Mutating an antibody Fv against Staphylococcus aureus SAHV_0999

The site on SAHV_0999, a UPF0738 protein of Staphylococcus aureus, posed a mixed chemical problem. Its helices and strands placed tyrosines and aliphatic groups among acids and amides, so a binder had to cover nonpolar surface without leaving polar groups unpaired. All structures and binding effects described here were predicted by computation, and none was measured.

Target sequence: MRLYINEIKIKDDILYCYTEDSIKGLSEVGQMLVDSDNYAFAYTLDDGKAYAYLIFVQETWTMLHENTTKKIIINDELELTEFHQELTYILDNIKGNNNYGKEFVATVEETFDIE

Starting Fv: VH: QVQLVQSGAEVKKPGASVKVSCKAFGYTSTRVRIHWVRQAPGQGLEWVGWISIDNGKTRYAQKFQGRVTMTRDTSISTAYMELSRLRSDDTAVYYCARSLEAGPLYFDSWGQGTMVTVSS VL: DIQMTQSPSSVSASVGDRVTIACQASQYLLLGLNWYQQRPGKAPQLLIYAAKNLQSGVPSRFSGSGSGTDFTLTINSLQPEDFATYYCQQDDNRGSTFGGGTKLEIK

Here is the predicted structure of the unmutated complex.
């Protein structure tokens, strides 16, 4: 199940991210996936039985890049405690790594000011 | 093209360990995972686990947790899988395969396979 | 763990036939599903990744479709070299699961 982040608000030390879908009963797994075909990053949640994925589409990336020290809270109810660590890990792995595709890599590097 | 070449066939007794190698040739990037997949005679494919070539992080299928160790030596482009306390039902061909670290995780390159026979 | 239910377990068909192989996942697959061909005595080879994308060098008579939990591999105009076992596979970055396989026999 894909849960698209469609709004981000900044207040104090917190990024408030919103999806139109309910996240009730979901807890974080914390692993982030790269969806290079769709220019998105997916943060993994589950309900104890099945996985759900918070989708951070390309349009959200600049905001994420500018706020690397802020807590991430989804729908005012769930903190993503592994978000920045996982994002840092996948960005380092994408850097200069054409196995992800040249155009995708270039887009990520430009957006996140890499090299 | 990347090629994965595995070590030769092995015959082991129950209770022993086996260590299989997987060497990468051609254009290689350390920002990949090496997966191990086994196939018992006449049976399907069974995922054993992966190792990140970049940082050495591992993940093992629950069935193998506590019996498998995956390592790598980036200086010779080689990954290893060691399976301990072997049983007769560990008899299989063991394949290595390559994927990305954290993306669409398909296996675009496969080794030729290593037959491990465990006989009493 | 994600379970992959692949059907049929075997199929016998003639050269020129159209064959369809199905795979069901026990839960939603974000990055889709992959298909592999394994000829007797050989390592598996990637045919299709992310449900529908043909790997380089794969003949166009192979196609994949589906999303979420239901996926299909189709071979149009079956050729003698297509005699093999076919596996579906998911990997969600945490672990990988294969379907049970479909053995294709050509008559």

H: and L: mark the binder's heavy and light chains, each numbered sequentially. Unprefixed residues belong to the target. Each design was made from the best so far, called the reference, and compared with it.

Design 1 made H:I34M in CDR-H1, where isoleucine had no steady target contact. Predicted binding was unchanged, and the starting Fv remained the reference. Methionine made no steady contact either, which probably explained the tolerance.

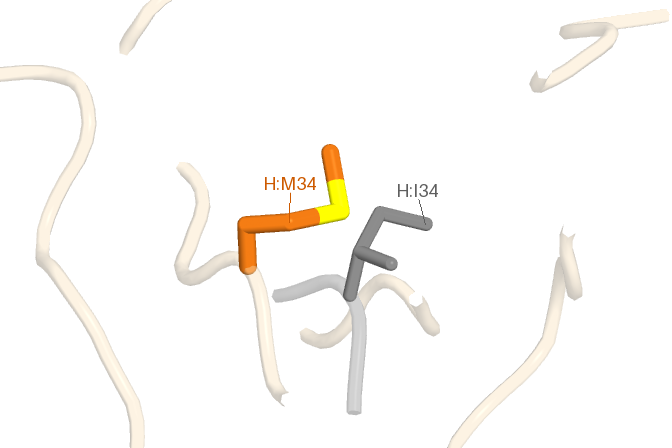
H:I34M, with no target residue near enough to draw; close-ups show old side chains gray, new ones orange and target residues blue. Here and below, any dashes link polar atoms that lie close in one sampled model; some don't hold up in repeat predictions, and the text doesn't count them.

Design 2 paired H:R98S with L:L31W. The arginine had grazed N99, and the leucine had rested against D35. Predicted binding was greatly reduced. No reliable pose emerged, leaving the lost charge and added bulk both as possible causes.

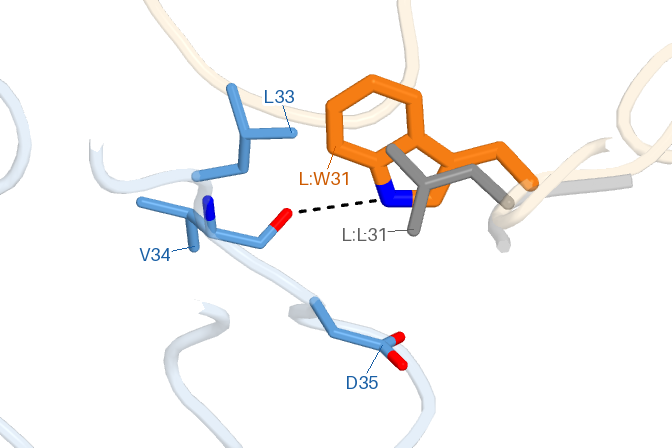
L:L31W beside L33, V34 and D35.

Design 3 combined L:L31H, at the same D35 contact, with L:R94V, whose arginine had packed against Y51 and hydrogen-bonded to it. The design underperformed in silico. Its placement was uncertain, though valine's side chain could not have supplied that bond.

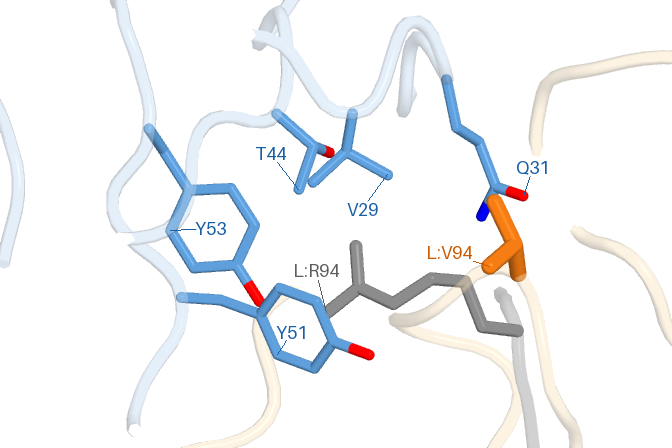
L:R94V near Q31, Y51 and Y53.

Design 4 made H:E101I and L:N93S. The glutamate had hydrogen-bonded to Y89 and touched N93, while the asparagine had lain against Q31 and L33. The pair was predicted to be harmless but was not kept. Isoleucine covered Y89 and N93, and serine bonded to Q31, perhaps offsetting a lost backbone bond between H:A102 and V34.

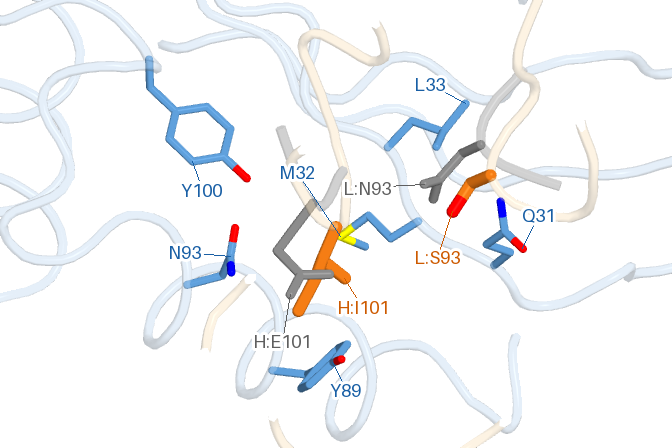
H:E101I and L:N93S with Q31, Y89 and N93.

Design 5 joined H:E101I and L:N93L, at those same positions, with H:N55D and H:P104L. H:N55 had hydrogen-bonded to Y89, and H:P104 had brushed V34 and S36. It was expected to be a weaker binder. Without a trustworthy pose, the cause stayed unresolved.

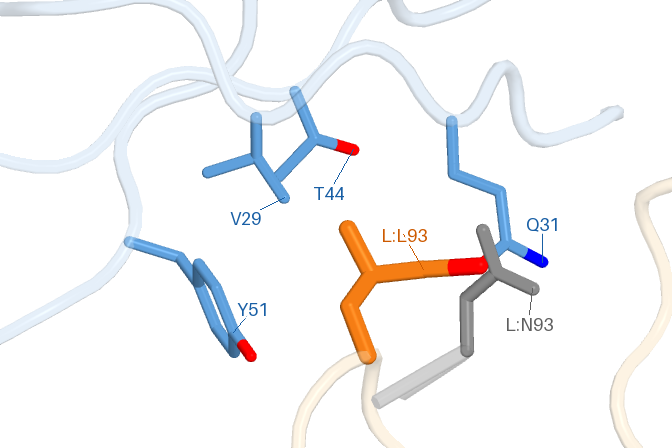
L:N93L near V29, Q31 and Y51, with the old binder overlaid on the new pose.

Design 6 revisited three of these contacts with H:E101D, H:P104Y and L:N93S, adding H:S99I at a noncontacting position. Predicted binding was reduced. In a shifted pose, aspartate bonded to N97 and N99, while tyrosine bonded to S36 and lay against V34 and Y100. These gains may not have repaid the contacts H:R31 lost with N93 and K95.

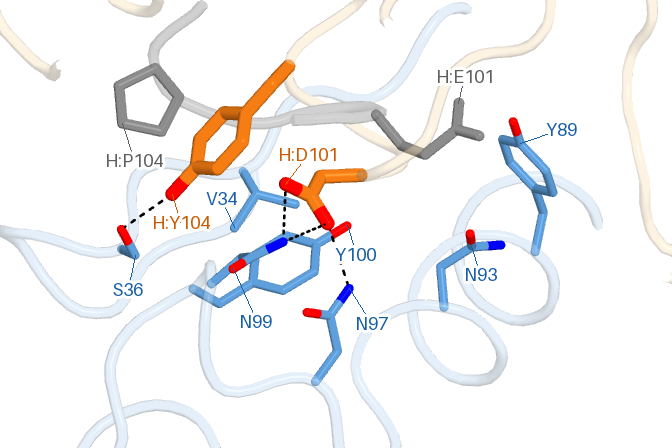
H:E101D and H:P104Y among V34, S36, N97, N99 and Y100.

Design 7 carried H:L100D, H:A102S, H:P104Y and L:N93P. The leucine had packed against N99 and Y100, and the alanine's backbone had bonded to V34. The set was predicted to be very harmful. No dependable complex formed to show which mutation was responsible.

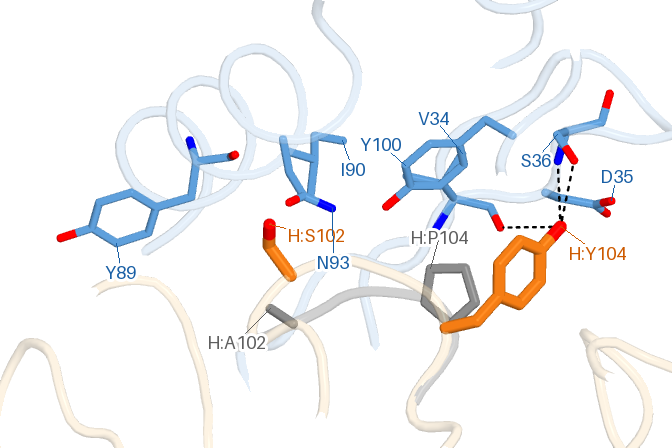
H:A102S and H:P104Y near V34, Y89 and Y100, with the old binder overlaid on the new pose.

Design 8 changed both Y89 hydrogen-bond partners through H:N55D and H:E101D, alongside H:P104R and L:N93S. It underperformed in silico. Arginine formed a salt bridge with D37 and bonded to S36, N99 and Y100, but the bonds from H:A102 to V34 and L:R94 to Y51 disappeared, possibly outweighing the additions.

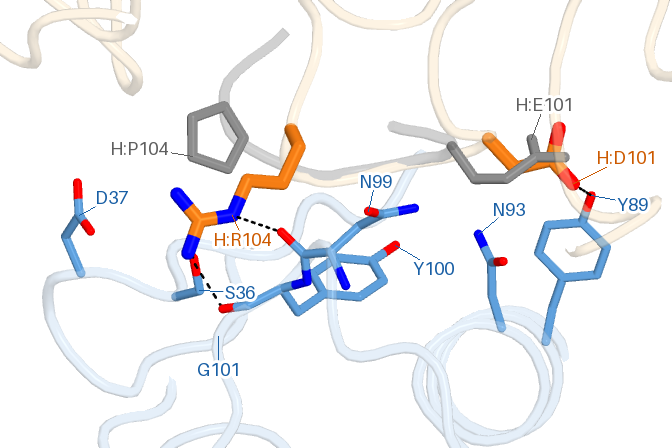
H:P104R and H:E101D with S36, D37, Y89 and Y100.

Design 9 made H:A102S and H:P104L in CDR-H3, where alanine had bonded to the V34 backbone and proline had skimmed V34 and S36. Predicted binding was improved, and this became the reference. The pose shifted, with serine hydrogen-bonding to E86 and leucine meeting Y100 through packing and a backbone bond. A hydroxyl suits a carboxylate, and replacing proline frees a backbone NH, so either mutation could have contributed.

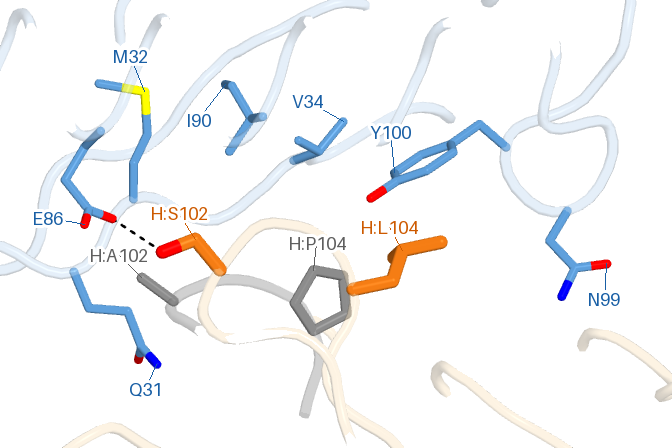
H:A102S and H:P104L with V34, E86 and Y100, with the old binder overlaid on the new pose.

Design 10 introduced H:R31Y, H:D54L, H:L100T and L:L30Q. In the new reference, H:R31 had paired with D92, H:D54 had bonded to Y89, H:L100 had touched N93, and L:L30 had covered R2, L33 and Y53. It was expected to be a much weaker binder. No convincing pose remained, plausibly because so many contacts were disturbed together.

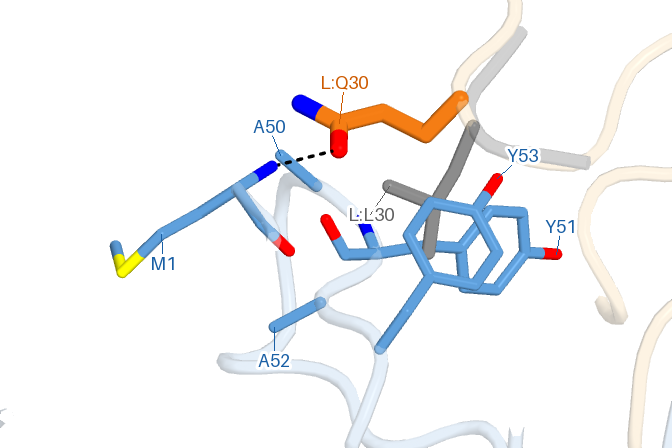
L:L30Q near M1, Y51 and Y53, with the old binder overlaid on the new pose.

Design 11 made H:E101S, L:L30F, L:L31W and L:Y49Q. The glutamate's backbone had bonded to Q31, the leucines had spanned R2, L33 to D35 and Y53, and the tyrosine had held N99. Predicted binding was reduced. Tryptophan additionally reached A42 and Y53, but phenylalanine kept only R2. The larger rings may have driven the accompanying pose shift, which broke the salt bridge from L:K52 to D37.

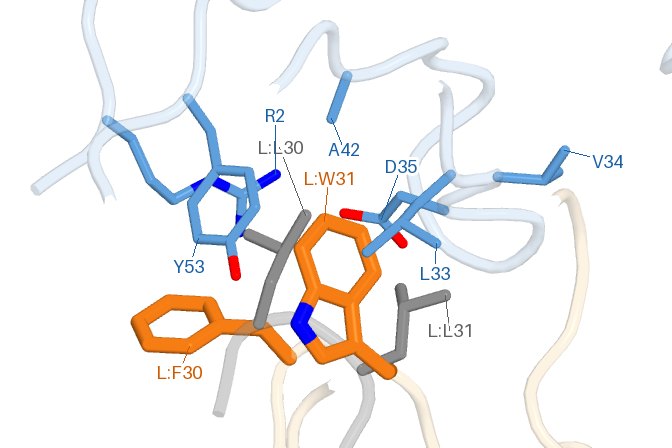
L:L31W and L:L30F against R2, L33, A42 and Y53.

Design 12 made only H:S102G, at the serine bonded to E86. The mutation was predicted to be very harmful. The Fv could not be placed reliably, suggesting that the hydroxyl mattered, that glycine loosened the loop, or both.

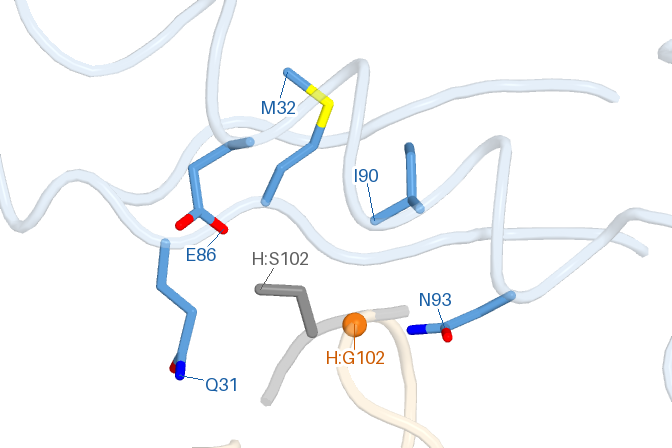
H:S102G near M32, E86 and I90.

Design 13 combined H:N55D, at a position now lacking steady contact, with H:L100N, whose leucine had leaned on N93. It underperformed badly in silico. No settled pose was available to explain why.

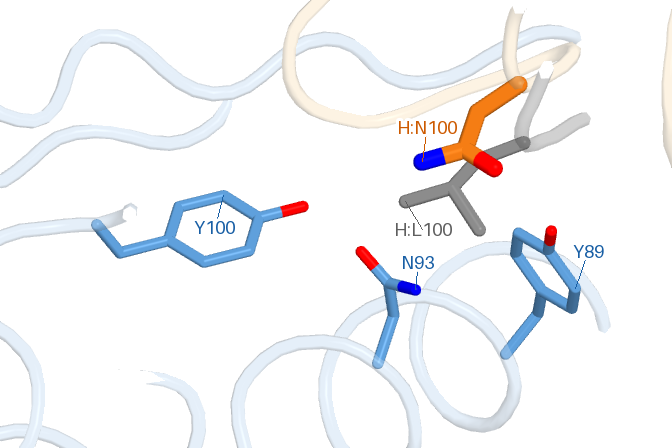
H:L100N beside Y89, N93 and Y100.

Design 14 repeated H:N55D and H:L100N with L:L33P and L:N93F. L:L33 had made no steady contact, while L:N93 had touched V29 and Q31. It was expected to be a stronger binder, and all four mutations entered the reference. H:N100 hydrogen-bonded to N93, and L:F93 kept the old contacts, including a backbone bond to Q31. The light-chain pair reversed the previous result, perhaps through fuller packing or a stiffer CDR-L1, but neither was tested alone.

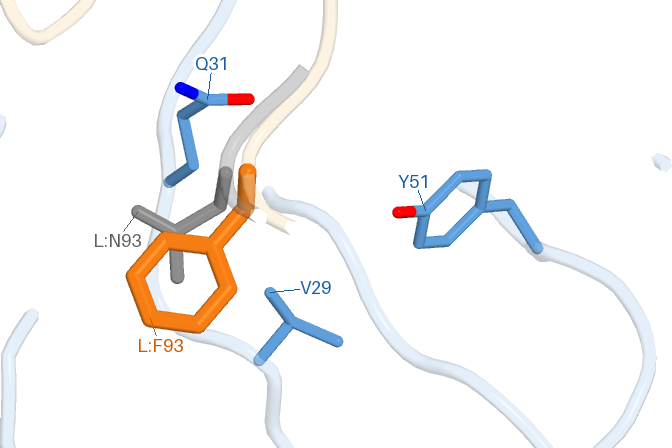
L:N93F with V29, Q31 and Y51.

Design 15 made H:E101D and H:L104R, replacing a glutamate that had engaged Q31 and Y89 and the leucine on Y100. Predicted binding was sharply reduced. The pose was uncertain, but a shorter acid and a new positive charge may have fitted poorly against these tyrosines.

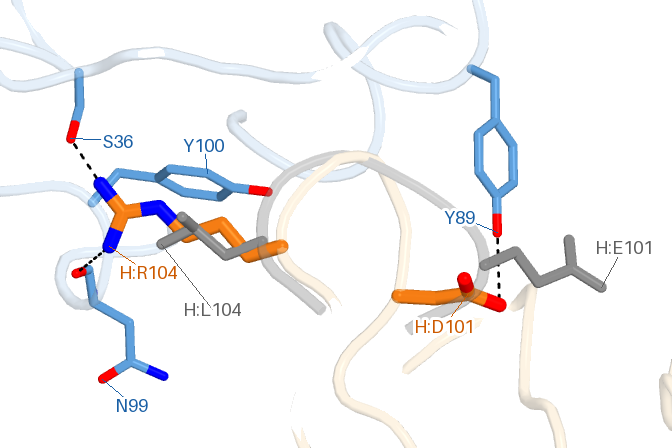
H:E101D and H:L104R near Y89 and Y100, with the old binder overlaid on the new pose.

Design 16 made L:Q27D, where glutamine had lightly touched K49, A50 and Y51. The mutation was predicted to be harmful. Aspartate grazed only A50, and contacts were gained elsewhere, so the interface did not clearly explain the loss.

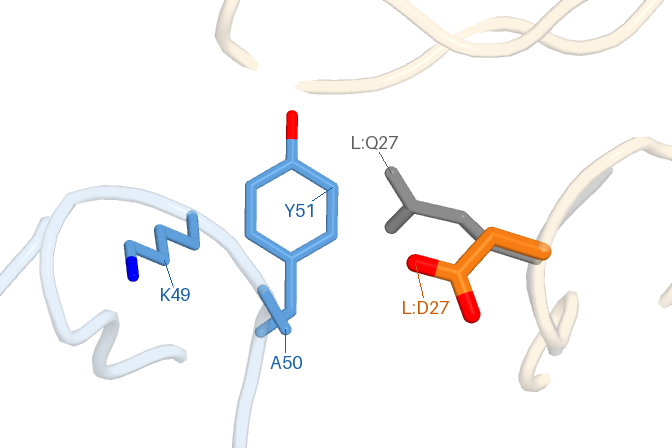
L:Q27D beside K49, A50 and Y51.

Design 17 combined H:I53R and H:E101V with the reversions H:L104P and L:F93N. H:I53 had lacked steady contact, while the others had engaged Y89, Y100, V29 and Q31. It underperformed severely in silico. No credible pose resulted, and the restored proline's missing backbone NH was only one possible cause.

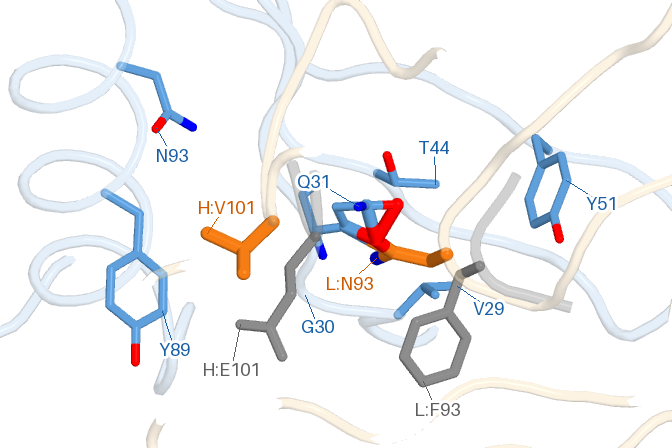
L:F93N and H:E101V with V29, Q31 and Y89.

Design 18 made H:R31E and H:R33Q, whose arginines had respectively held Y89 and brushed Q31. It was expected to be a far weaker binder. Its placement was unreliable, but removing positive charge and adding an acid near D92 could have caused repulsion.

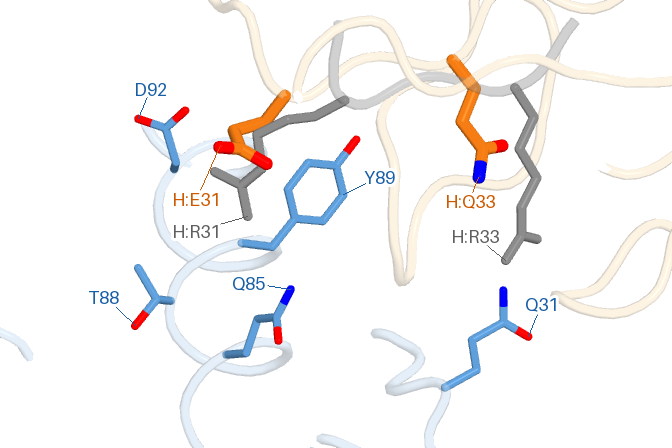
H:R31E and H:R33Q near Q31, Y89 and D92.

Design 19 made H:E101I alone, where glutamate had lain against Y89 and bonded through its backbone to Q31 and Y89. Predicted binding was slightly improved, and the mutation was kept. Isoleucine retained the Q31 bond and Y89 packing, while H:R31 regained its D92 salt bridge and H:D54 its Y89 bond. A nonpolar side chain was probably cheaper to bury against the ring than an acid.

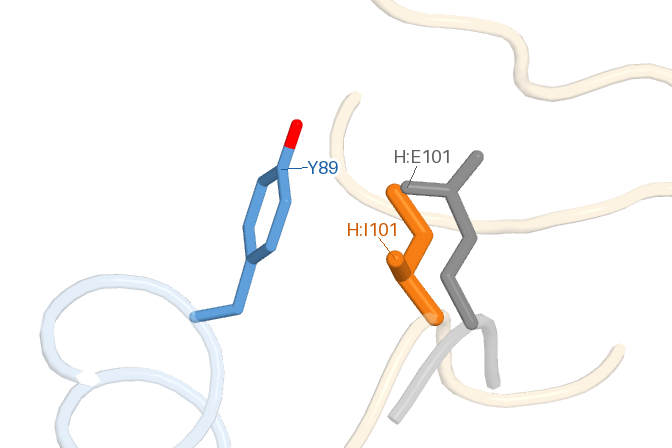
H:E101I against Y89.

Design 19 was the best overall, carrying H:N55D, H:L100N, H:E101I, H:A102S, H:P104L, L:L33P and L:N93F. It far outperformed the starting Fv in silico, with a confidently modelled interface.

Final Fv: VH: QVQLVQSGAEVKKPGASVKVSCKAFGYTSTRVRIHWVRQAPGQGLEWVGWISIDDGKTRYAQKFQGRVTMTRDTSISTAYMELSRLRSDDTAVYYCARSNISGLLYFDSWGQGTMVTVSS VL: DIQMTQSPSSVSASVGDRVTIACQASQYLLLGPNWYQQRPGKAPQLLIYAAKNLQSGVPSRFSGSGSGTDFTLTINSLQPEDFATYYCQQDDFRGSTFGGGTKLEIK

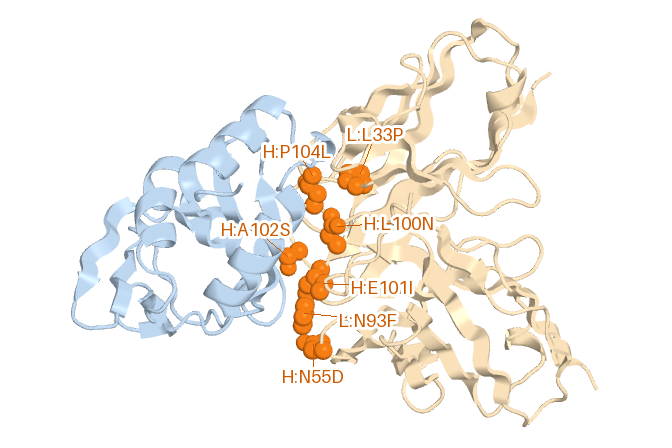
The final complex, with the target pale blue, the binder pale orange and side chains that differ from the start as orange spheres.

The predictions favored a CDR-H3 that mixed small polar groups with aliphatic ones: serine at H:102 for E86, asparagine at H:100 for N93, isoleucine at H:101 on Y89 and leucine at H:104 on Y100, with the H:G103 backbone bonded to M32 and V34. Of these choices, only the serine and isoleucine were supported by single mutations, and the asparagine was favored only alongside light-chain changes. Around this loop, the preferred model set H:R31, L:K52 and L:R94 against the acids D92, D37 and D46, leucines at L:30 and L:31 on the strands, and phenylalanine at L:93 over V29 and Q31.

The predictions disfavored glycine at H:102 and aspartate at L:27, along with combinations that removed interface arginines, put rings in place of those two light-chain leucines or placed aspartate at H:101. Extra local contacts did not ensure better predicted binding when bonds elsewhere were lost.